# Minibinder design against an ArsR family transcriptional regulator

The target was an ArsR family transcriptional regulator from Eubacteriales.

Target sequence: MDDVKMIHSITEPTRFRILRLLFEHHYCVRALAKKLDISESAVSQHMRILRECGIVHGEKMGYQVHYRIERERLTRLFDGMAERLCAYPKGGKVTEQCTCEFMPECLCRGKRA

Starting binder sequence: SSEERRERRMRRYMREIRRLLRELERLVENGESPEEIRRVKKKALSLAFRFIFEFYDDGDEELMEFLSDAFEFLEDVNQ

Computed backbone of the complex, before any changes:
């Protein structure tokens, strides 16, 4: 799973709320629908997306499937983000000159404050 | 209650983040290797991102101050 796609999947407002609930307890679709005040069908669609990106898994408990967070997958995402920030060059000051690869064509370089 | 469990988890995260920041400060003051400093900084950042994801509440001034101080320190270290 691409990290950008994972981030998009887990930050959608309803899915974000689902994940916050699952941090505290495991729930079935009906319970999640009740806590979120949305349809079971809507929850099922969100759970499909979260399952496909690997952030939750279902366990059968009688006739119901209960969902739990894949904590290790989240840890890998956050570790990767931390690694990228640690590798990012300490930001030099934003200078009065544009230094991007388009600077020869860039109109912003002609202006002085 | 579930609210009490959530609060205990939140405080545990805050204590661990503070511990890592103190360790990082000590490493910098002692002139430890850049590799060791980066390792601890990465660990602290990862935990802070997880903490935000689980507990972020912009209406909680104490929480927001904690996060601001933590990230300000982490951004400045080993630059």
């Amino acid at each position: 799973m691409d990290d950008v796609k994972m981030i998009h999947s887990i930050t959608e407002p309803t899915r974000f709320r689902i994940l916050r609930l699952l941090f505290e307890h495991h729930y079935c679709v009906r319970a999640l629908a009740k806590k979120l005040d949305i349809s079971e069908s809507a929850v099922s669609q969100h759970m499909r997306i979260l399952r496909e990106c690997g952030i939750v898994h279902g366990e059968k408990m009688g006739y119901q499937v209960h969902y739990r967070i894949e904590r290790e997958r989240l840890t890998r995402l956050f570790d990767g983000m931390a690694e990228r920030l640690c590798a990012y060059p300490k930001g030099g000051k934003v200078t009065e000159q544009c230094t991007c690869e388009f600077m020869p064509e860039c109109l912003c370089r002609g202006k002085r404050a | 209650s579930s609210e009490e469990r959530r609060e205990r988890r939140m405080r545990r995260y805050m204590r661990e983040i503070r511990r890592l920041l103190r360790e990082l400060e000590r490493l910098v003051e002692n002139g430890e290797s850049p590799e060791e400093i980066r390792r601890v900084k990465k660990k602290a950042l990862s935990l802070a991102f997880r903490f935000i994801f689980e507990f972020y509440d912009d209406g909680d001034e104490e929480l927001m101050e904690f996060l601001s101080d933590a990230f300000e320190f982490l951004e400045d270290v080993n630059q």

All structures and outcomes here were computed by prediction, and none was measured.

Step 1. R50Q came out ahead of the starting design in the prediction. The starting binder had no reliable placement on the target, whereas the variant settled with Gln50, in its second helix, against target Phe78. A shorter, neutral side chain may be easier than arginine to accommodate beside an aromatic ring. This variant became the parent, the design on which further replacements were made.

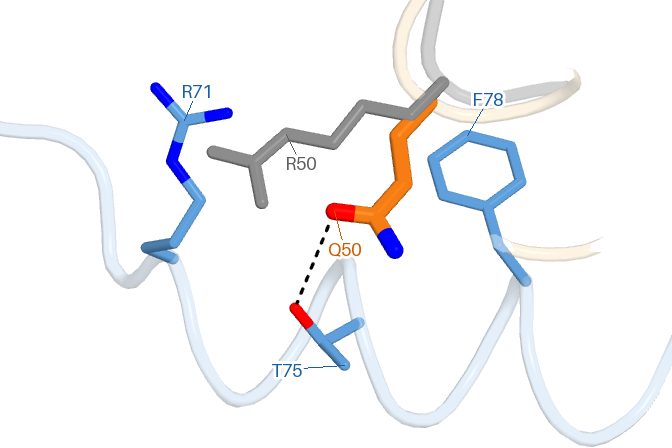
R50Q is shown with target Arg71, Thr75 and Phe78, with the old side chain in gray, the new one in orange and target residues in blue. Dashes in these pictures mark polar contacts in a single prediction; the description keeps to bonds found in a majority of the models.

Step 2. F49L finished about level with the parent and was not kept. In the binder's second helix, Phe49 had rested on target Phe78, Met81 and Ala82, and leucine held the first two. Binder Arg6 traded its salt bridge to target Glu24 for a backbone hydrogen bond. The nonpolar patch apparently did not require an aromatic partner.

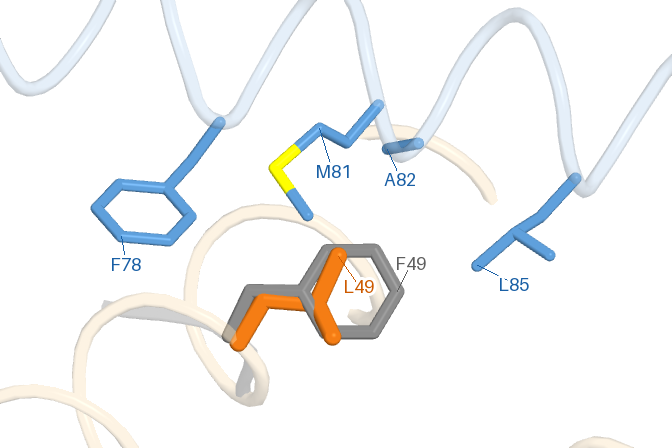
F49L is shown with target Phe78, Met81, Ala82 and Leu85.

Step 3. Y13N+S46Y fell far behind in the prediction, and the parent stayed. Tyr13, in the binder's first helix, had made a hydrogen bond to target Arg71, while Ser46 had bonded to both the side chain and backbone of target Asp79. The variant could not be placed with confidence. Asparagine may have been too short, or tyrosine too bulky for the serine's spot, but the two effects were not separated.

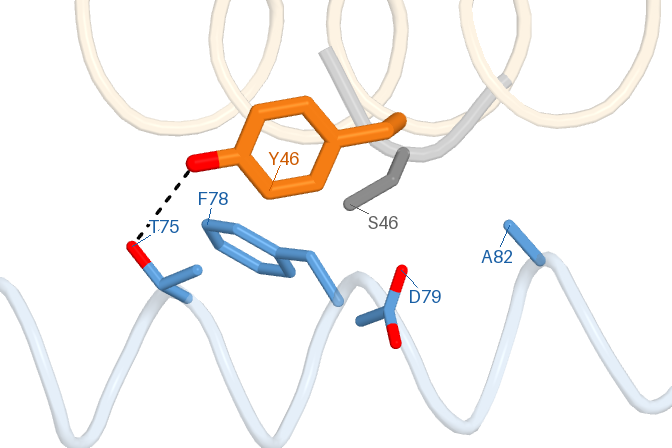
S46Y is shown with target Thr75, Phe78, Asp79 and Ala82.

Step 4. With F49K+E54M, the prediction put the design far behind, and the pair was dropped. Binder Phe49 had covered the patch around target Met81. Further along the same helix, Glu54 had made a salt bridge to target Arg71, a backbone hydrogen bond to Arg20 and contact with Phe23. No dependable binding position remained. Placing a charge on a nonpolar patch and removing a salt bridge were both plausible costs.

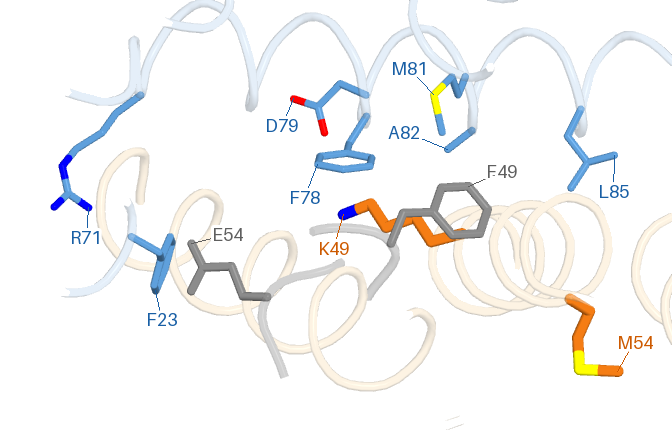
F49K+E54M is shown with target Phe23, Arg71, Phe78, Met81 and neighboring residues.

Step 5. R38Y+L45I made little difference and was not carried forward. Binder Arg38, early in the second helix, had only grazed target Cys86; tyrosine lay against it and formed a hydrogen bond to target Glu83. Ile45 met target Ala82 and Leu85 just as leucine had. Binder Arg9 lost its hydrogen bond to the backbone of target Phe23, which may have offset any gain.

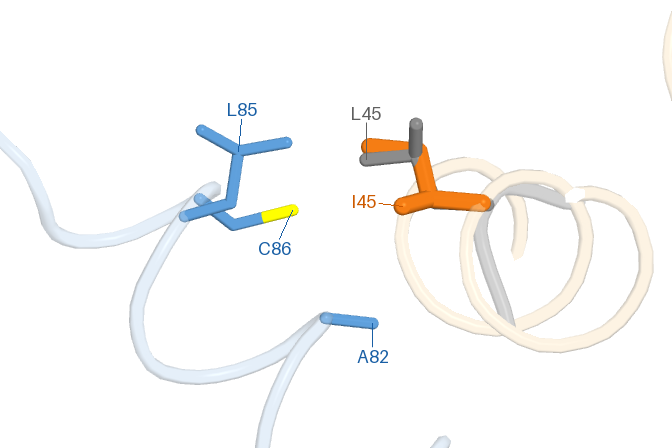
L45I is shown with target Ala82, Leu85 and Cys86.

Step 6. N78M+Q79I left the prediction roughly unchanged, so the parent stood. Both positions lay in the binder's C-terminal tail. Met78 leaned on target Lys90 as asparagine had, and Ile79 made fuller contact with it than glutamine. Binder Arg6 also came near the like charge of target Arg20. Extra nonpolar contact with a loop lysine seemed to be worth little.

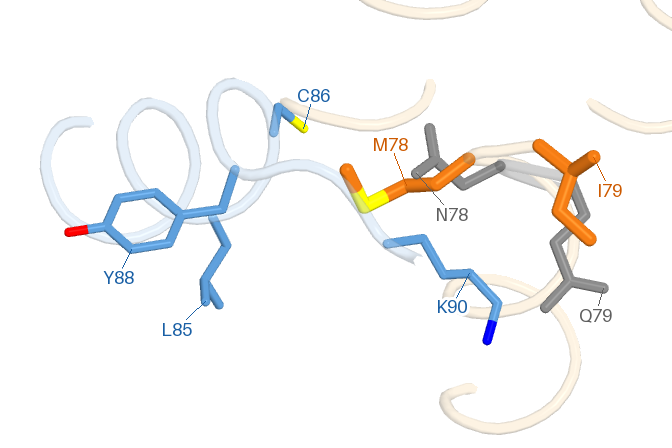
N78M+Q79I is shown with target Leu85, Cys86, Tyr88 and Lys90.

Step 7. E54W+E75D came out ahead and became the parent. Binder Trp54 gave up the glutamate's salt bridge to target Arg71 but kept the backbone bond to Arg20, and its broad ring reached target Leu19, Arg20, Phe23, Ile69 and Leu74. In the third helix, Asp75 retained the salt bridge to target Lys90 and added a backbone hydrogen bond. Binder Phe55 took over from Phe53 against target Phe23. Filling a largely nonpolar hollow was a likely source of the gain, though the replacements arrived together.

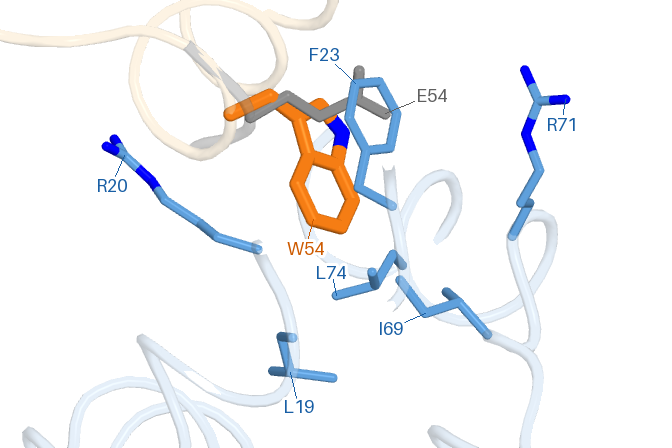
E54W is shown with target Leu19, Arg20, Phe23, Ile69, Arg71 and Leu74.

Step 8. S2L+R11Q+F49L+E65R moved ahead in the prediction, and all four replacements were kept. Near the binder's N-terminus, Ser2 had brushed target Glu24, and leucine also brushed His25 and Tyr27. Leu49 again held target Phe78 and Met81 while losing Ala82. Binder positions 11 and 65 had no consistent target contact before or after. These modest changes did not explain the gain, especially as F49L alone had been neutral in step 2.

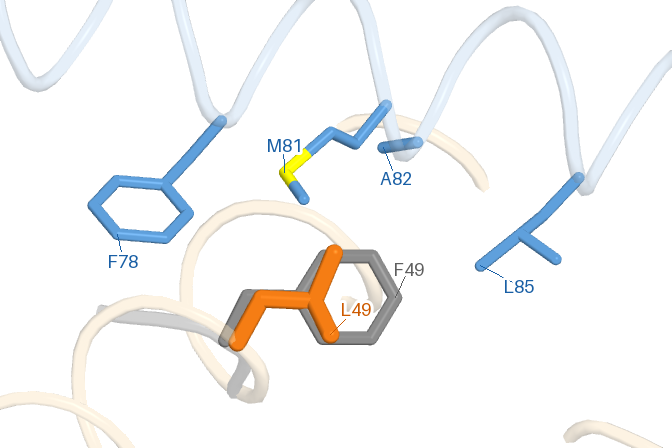
F49L is shown with target Phe78, Met81, Ala82 and Leu85.

Step 9. F55Q+Y56K landed far behind the parent and was discarded. At the end of the binder's second helix, Phe55 had lain against target Phe23, and Tyr56 in the following loop had made a backbone hydrogen bond to target Arg20. Neither new residue stayed in contact. Binder Ile52 and Phe53 also lost their backbone bonds to Arg20, and Phe53 left target Leu19. The two aromatic side chains, or one of them, probably helped seat this whole helix end.

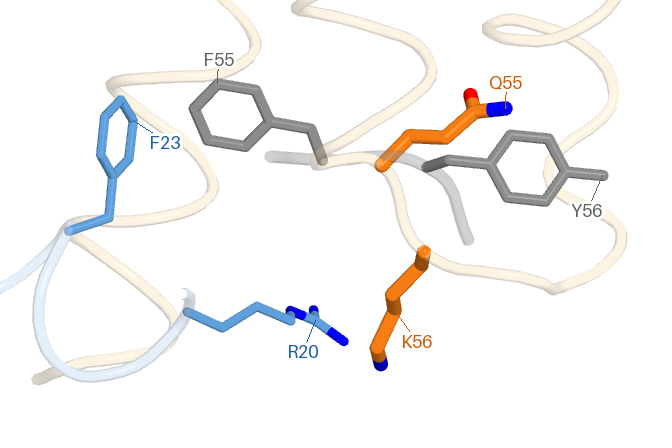
F55Q+Y56K is shown with target Arg20 and Phe23.

Step 10. N78G came out about even with the parent, which was retained. Binder Asn78 had only skimmed target Tyr88 and Lys90, and glycine made no lasting contact. Binder Gln79 settled against Lys90, while Tyr13 lost contact with target Phe23. The side chain at this tail position appeared dispensable.

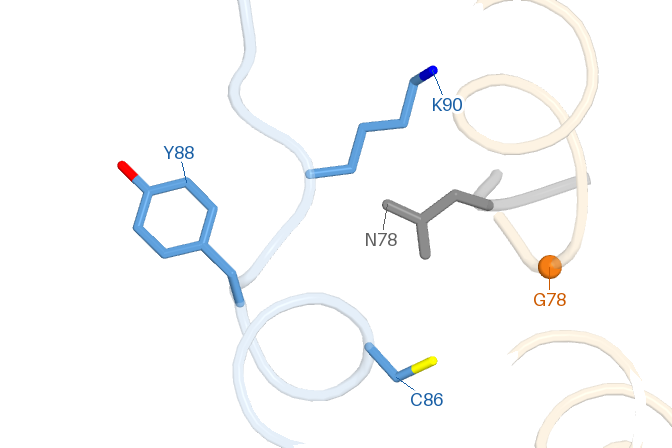
N78G is shown with target Cys86, Tyr88 and Lys90.

Step 11. The prediction placed W54L+D69E far behind, and it was not adopted. Of the tryptophan's partners, binder Leu54 kept only target Phe23, losing Leu19, Ile69, Leu74 and Arg20, including the backbone bond. Binder position 69, in the third helix, had no regular target contact with either acid. The contacts therefore pointed to position 54, although it was not changed alone: leucine was nonpolar but probably too small to span the hollow.

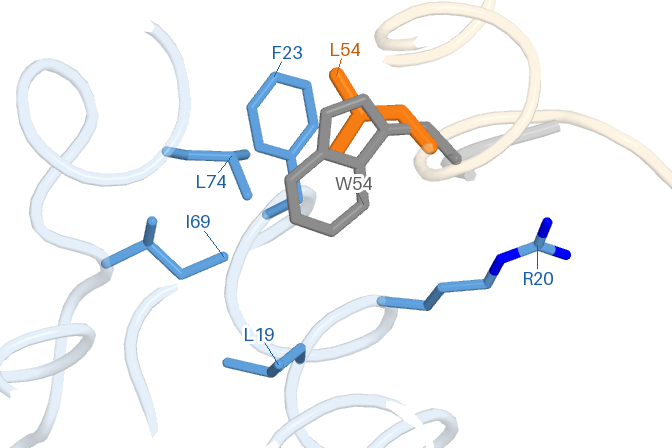
W54L is shown with target Leu19, Arg20, Phe23, Ile69 and Leu74.

Step 12. L49V+F53V also ended far behind and was set aside. Binder Leu49 had touched target Phe78 and Met81. One turn along the helix, Phe53 had sat among target Ile10, Phe16, Leu19 and Phe78, with a backbone bond to Arg20. The model found no convincing placement for the variant. Valine is short and less favorable in helices, so the pair may have both emptied the interface core and weakened the helix.

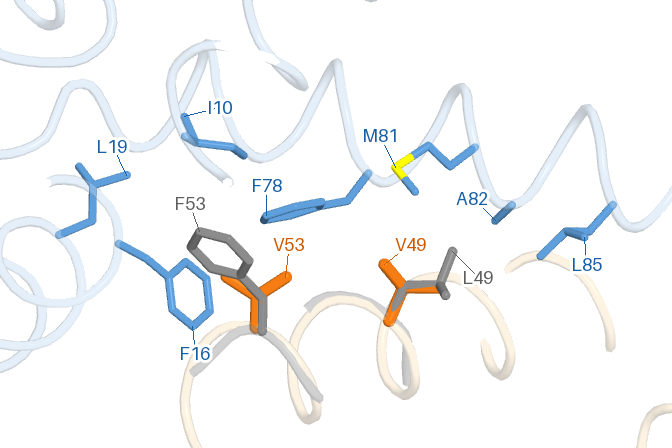
L49V+F53V is shown with target Ile10, Phe16, Leu19, Phe78 and Met81.

Step 13. Y13F+K41I trailed the parent by a wide margin in the prediction and was dropped. Binder Tyr13 had rested on target Phe23, but phenylalanine made no stable contact. Lys41 had lain along target Cys86, which isoleucine hardly reached, and neighboring Lys42 lost target Ala82. The tyrosine hydroxyl or the lysine's length may have mattered, though such small contact changes only partly accounted for so large a drop.

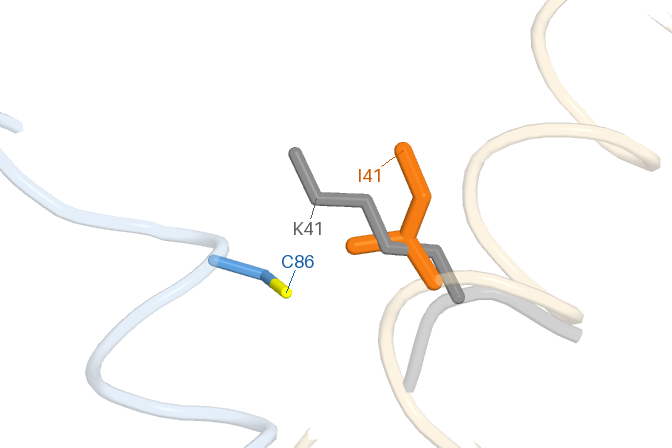
K41I is shown with target Cys86.

Step 14. R6Y+L45F+S46A+I52D came out far behind, leaving the parent in place. Binder Tyr6 stayed against target Glu24 without the arginine's like-charge approach to Arg20, and Phe45 extended from target Ala82 to Leu85 and Cys86. Ala46 still touched target Asp79 but lacked the hydroxyl for serine's hydrogen bonds, while Asp52 lost the backbone bond to target Arg20. The missing hydrogen bonds may have outweighed the added packing, but no single replacement could be blamed.

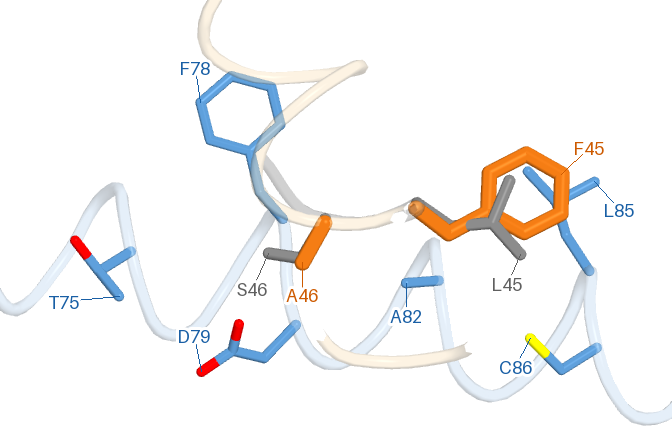
L45F+S46A is shown with target Phe78, Asp79, Ala82, Leu85 and Cys86.

Step 15. W54E, a reversion, came out behind, and tryptophan was kept. Binder Glu54 regained the salt bridge to target Arg71 and held Phe23 and the backbone bond to Arg20, but lost Leu19, Ile69 and Leu74. Binder Phe53 picked up target Phe23 and Leu74, while Tyr13 and Phe55 left Phe23. This single replacement showed that the prediction preferred tryptophan here, probably for its broad packing. Glutamate's polar contacts may explain why the loss was smaller than with the leucine variant in step 11.

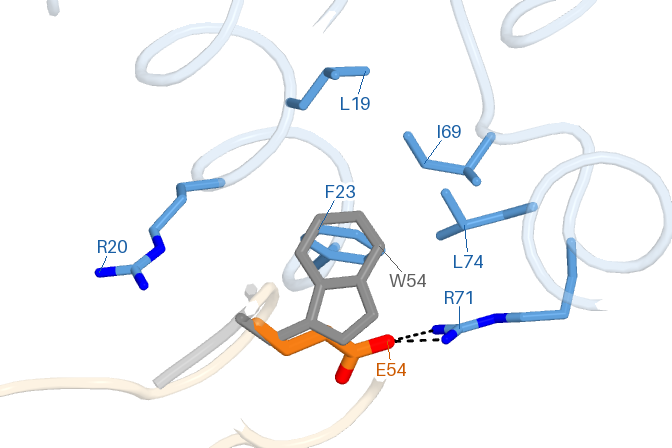
W54E is shown with target Leu19, Arg20, Phe23, Ile69, Arg71 and Leu74.

Step 16. R38L+I52Q pulled ahead in the prediction and became the parent. Binder Leu38 lay against target Cys86 as arginine had, and Gln52 only grazed target Arg20, without isoleucine's backbone bond. Binder Lys42 lost target Ala82, and Leu49 lost Met81. The contacts did not explain the improvement, though both new residues are well suited to helices. The result also suggested that the backbone bond from position 52, lost in step 14 too, was not essential.

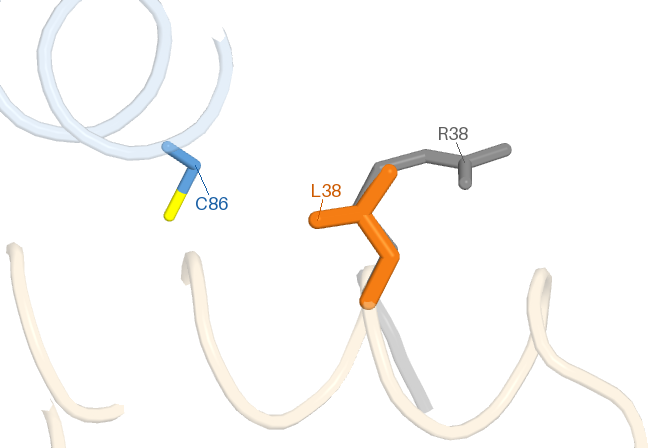
R38L is shown with target Cys86.

Step 17. E72S+N78G was neither clearly ahead nor behind, and was not kept. Binder position 72, in the third helix, had no persistent target contact as glutamate or serine. Glycine at 78 removed only a glancing contact with target Lys90, in keeping with the neutral result of step 10.

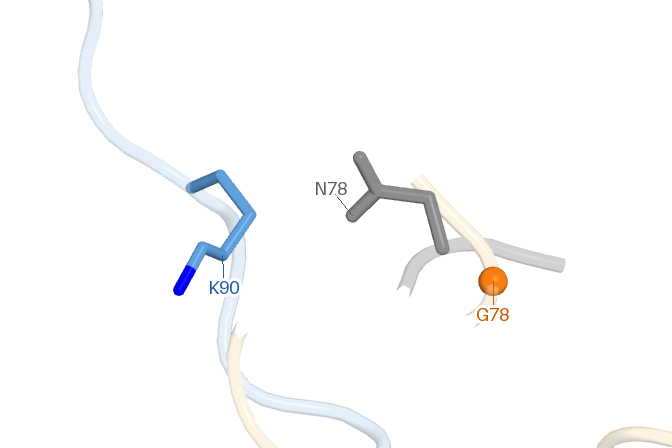
N78G is shown with target Lys90.

Step 18. L2V+R5M+L74R+D75V dropped far behind in the prediction and was discarded. Binder Val2 kept leucine's contact with target His25 and added Glu24, while Met5 lost arginine's light contact with both. Val75 lost the backbone bond to target Lys90. Binder Arg9 also lost its salt bridge to target Glu24, and Ser46 its bond to the backbone of target Asp79. Binder position 74 had no steady target contact either way, so arginine there may have disturbed the binder's own fold. The causes could not be separated.

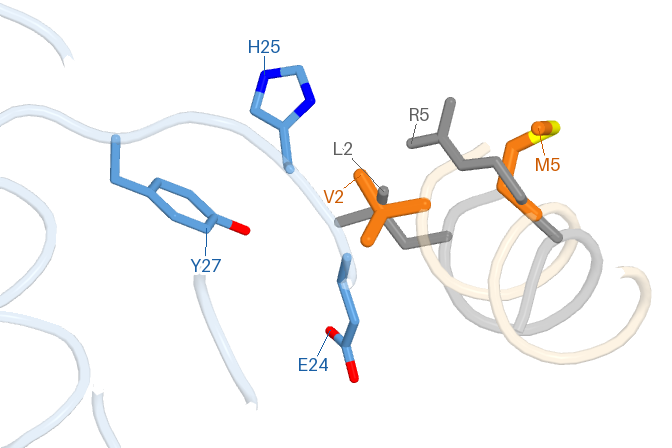
L2V+R5M is shown with target Glu24, His25 and Tyr27.

Step 19. E29R+D76N finished level with the parent, which was retained. Binder position 29, in the first helix, made no regular target contact with either charge, and Asn76 in the third helix gained only a faint touch on target Lys90. Both positions seemed too peripheral for these replacements to matter.

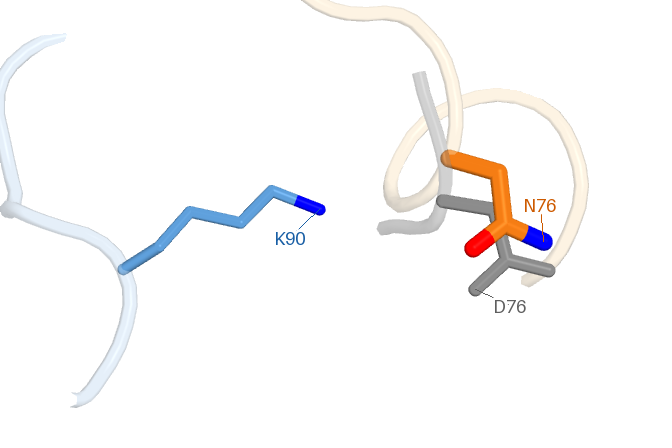
D76N is shown with target Lys90.

The best design overall was the parent from step 16, carrying S2L+R11Q+R38L+F49L+R50Q+I52Q+E54W+E65R+E75D. It came out far ahead of the starting design, with a confidently predicted interface.

Final binder sequence: SLEERRERRMQRYMREIRRLLRELERLVENGESPEEILRVKKKALSLALQFQFWFYDDGDEELMRFLSDAFEFLDDVNQ

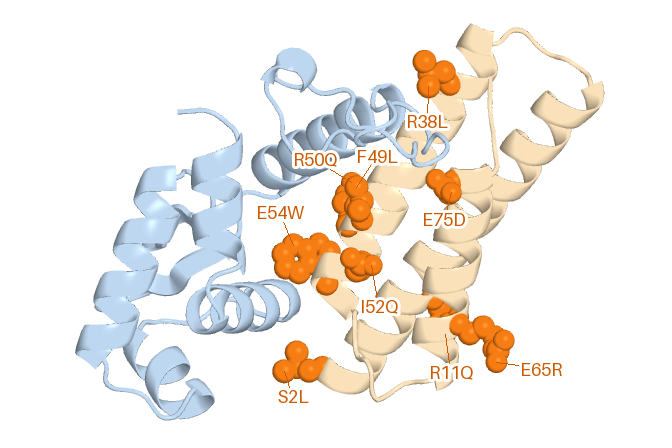
The final complex is shown with the target in pale blue, the binder in pale orange and the side chains that differ from the start as orange spheres.

The predictions favored a binder whose second helix presented large nonpolar side chains to the target's helices. Binder Trp54 covered target Leu19, Arg20, Phe23, Ile69 and Leu74, and Phe53 met Ile10, Phe16, Leu19 and Phe78. Phe55 added contact with target Phe23, while positions 53, 54 and 56 made backbone hydrogen bonds to target Arg20. Beside target Phe78, the predictions accepted leucine or phenylalanine at binder position 49 and preferred neutral glutamine to arginine at 50. Only the preferences for Gln50 and Trp54 rested on single replacements that changed the outcome.

Around this core, the favored design kept a small hydroxyl side chain at 46 for target Asp79, an aliphatic one at 45 for Ala82 and Leu85, and Leu38 and Lys41 against Cys86. Binder Arg6 and Arg9 paired with target Glu24, Lys42 paired with Glu83, and Asp75 made a backbone bond to Lys90. The binder's tail and positions 29, 72 and 76 tolerated the replacements tried.

The predictions argued against a smaller side chain at binder position 54. With the caution that these came in combined replacements, they also argued against lysine at 49, valines at 49 and 53, glutamine and lysine at 55 and 56, and giving up Ser46 or Tyr13.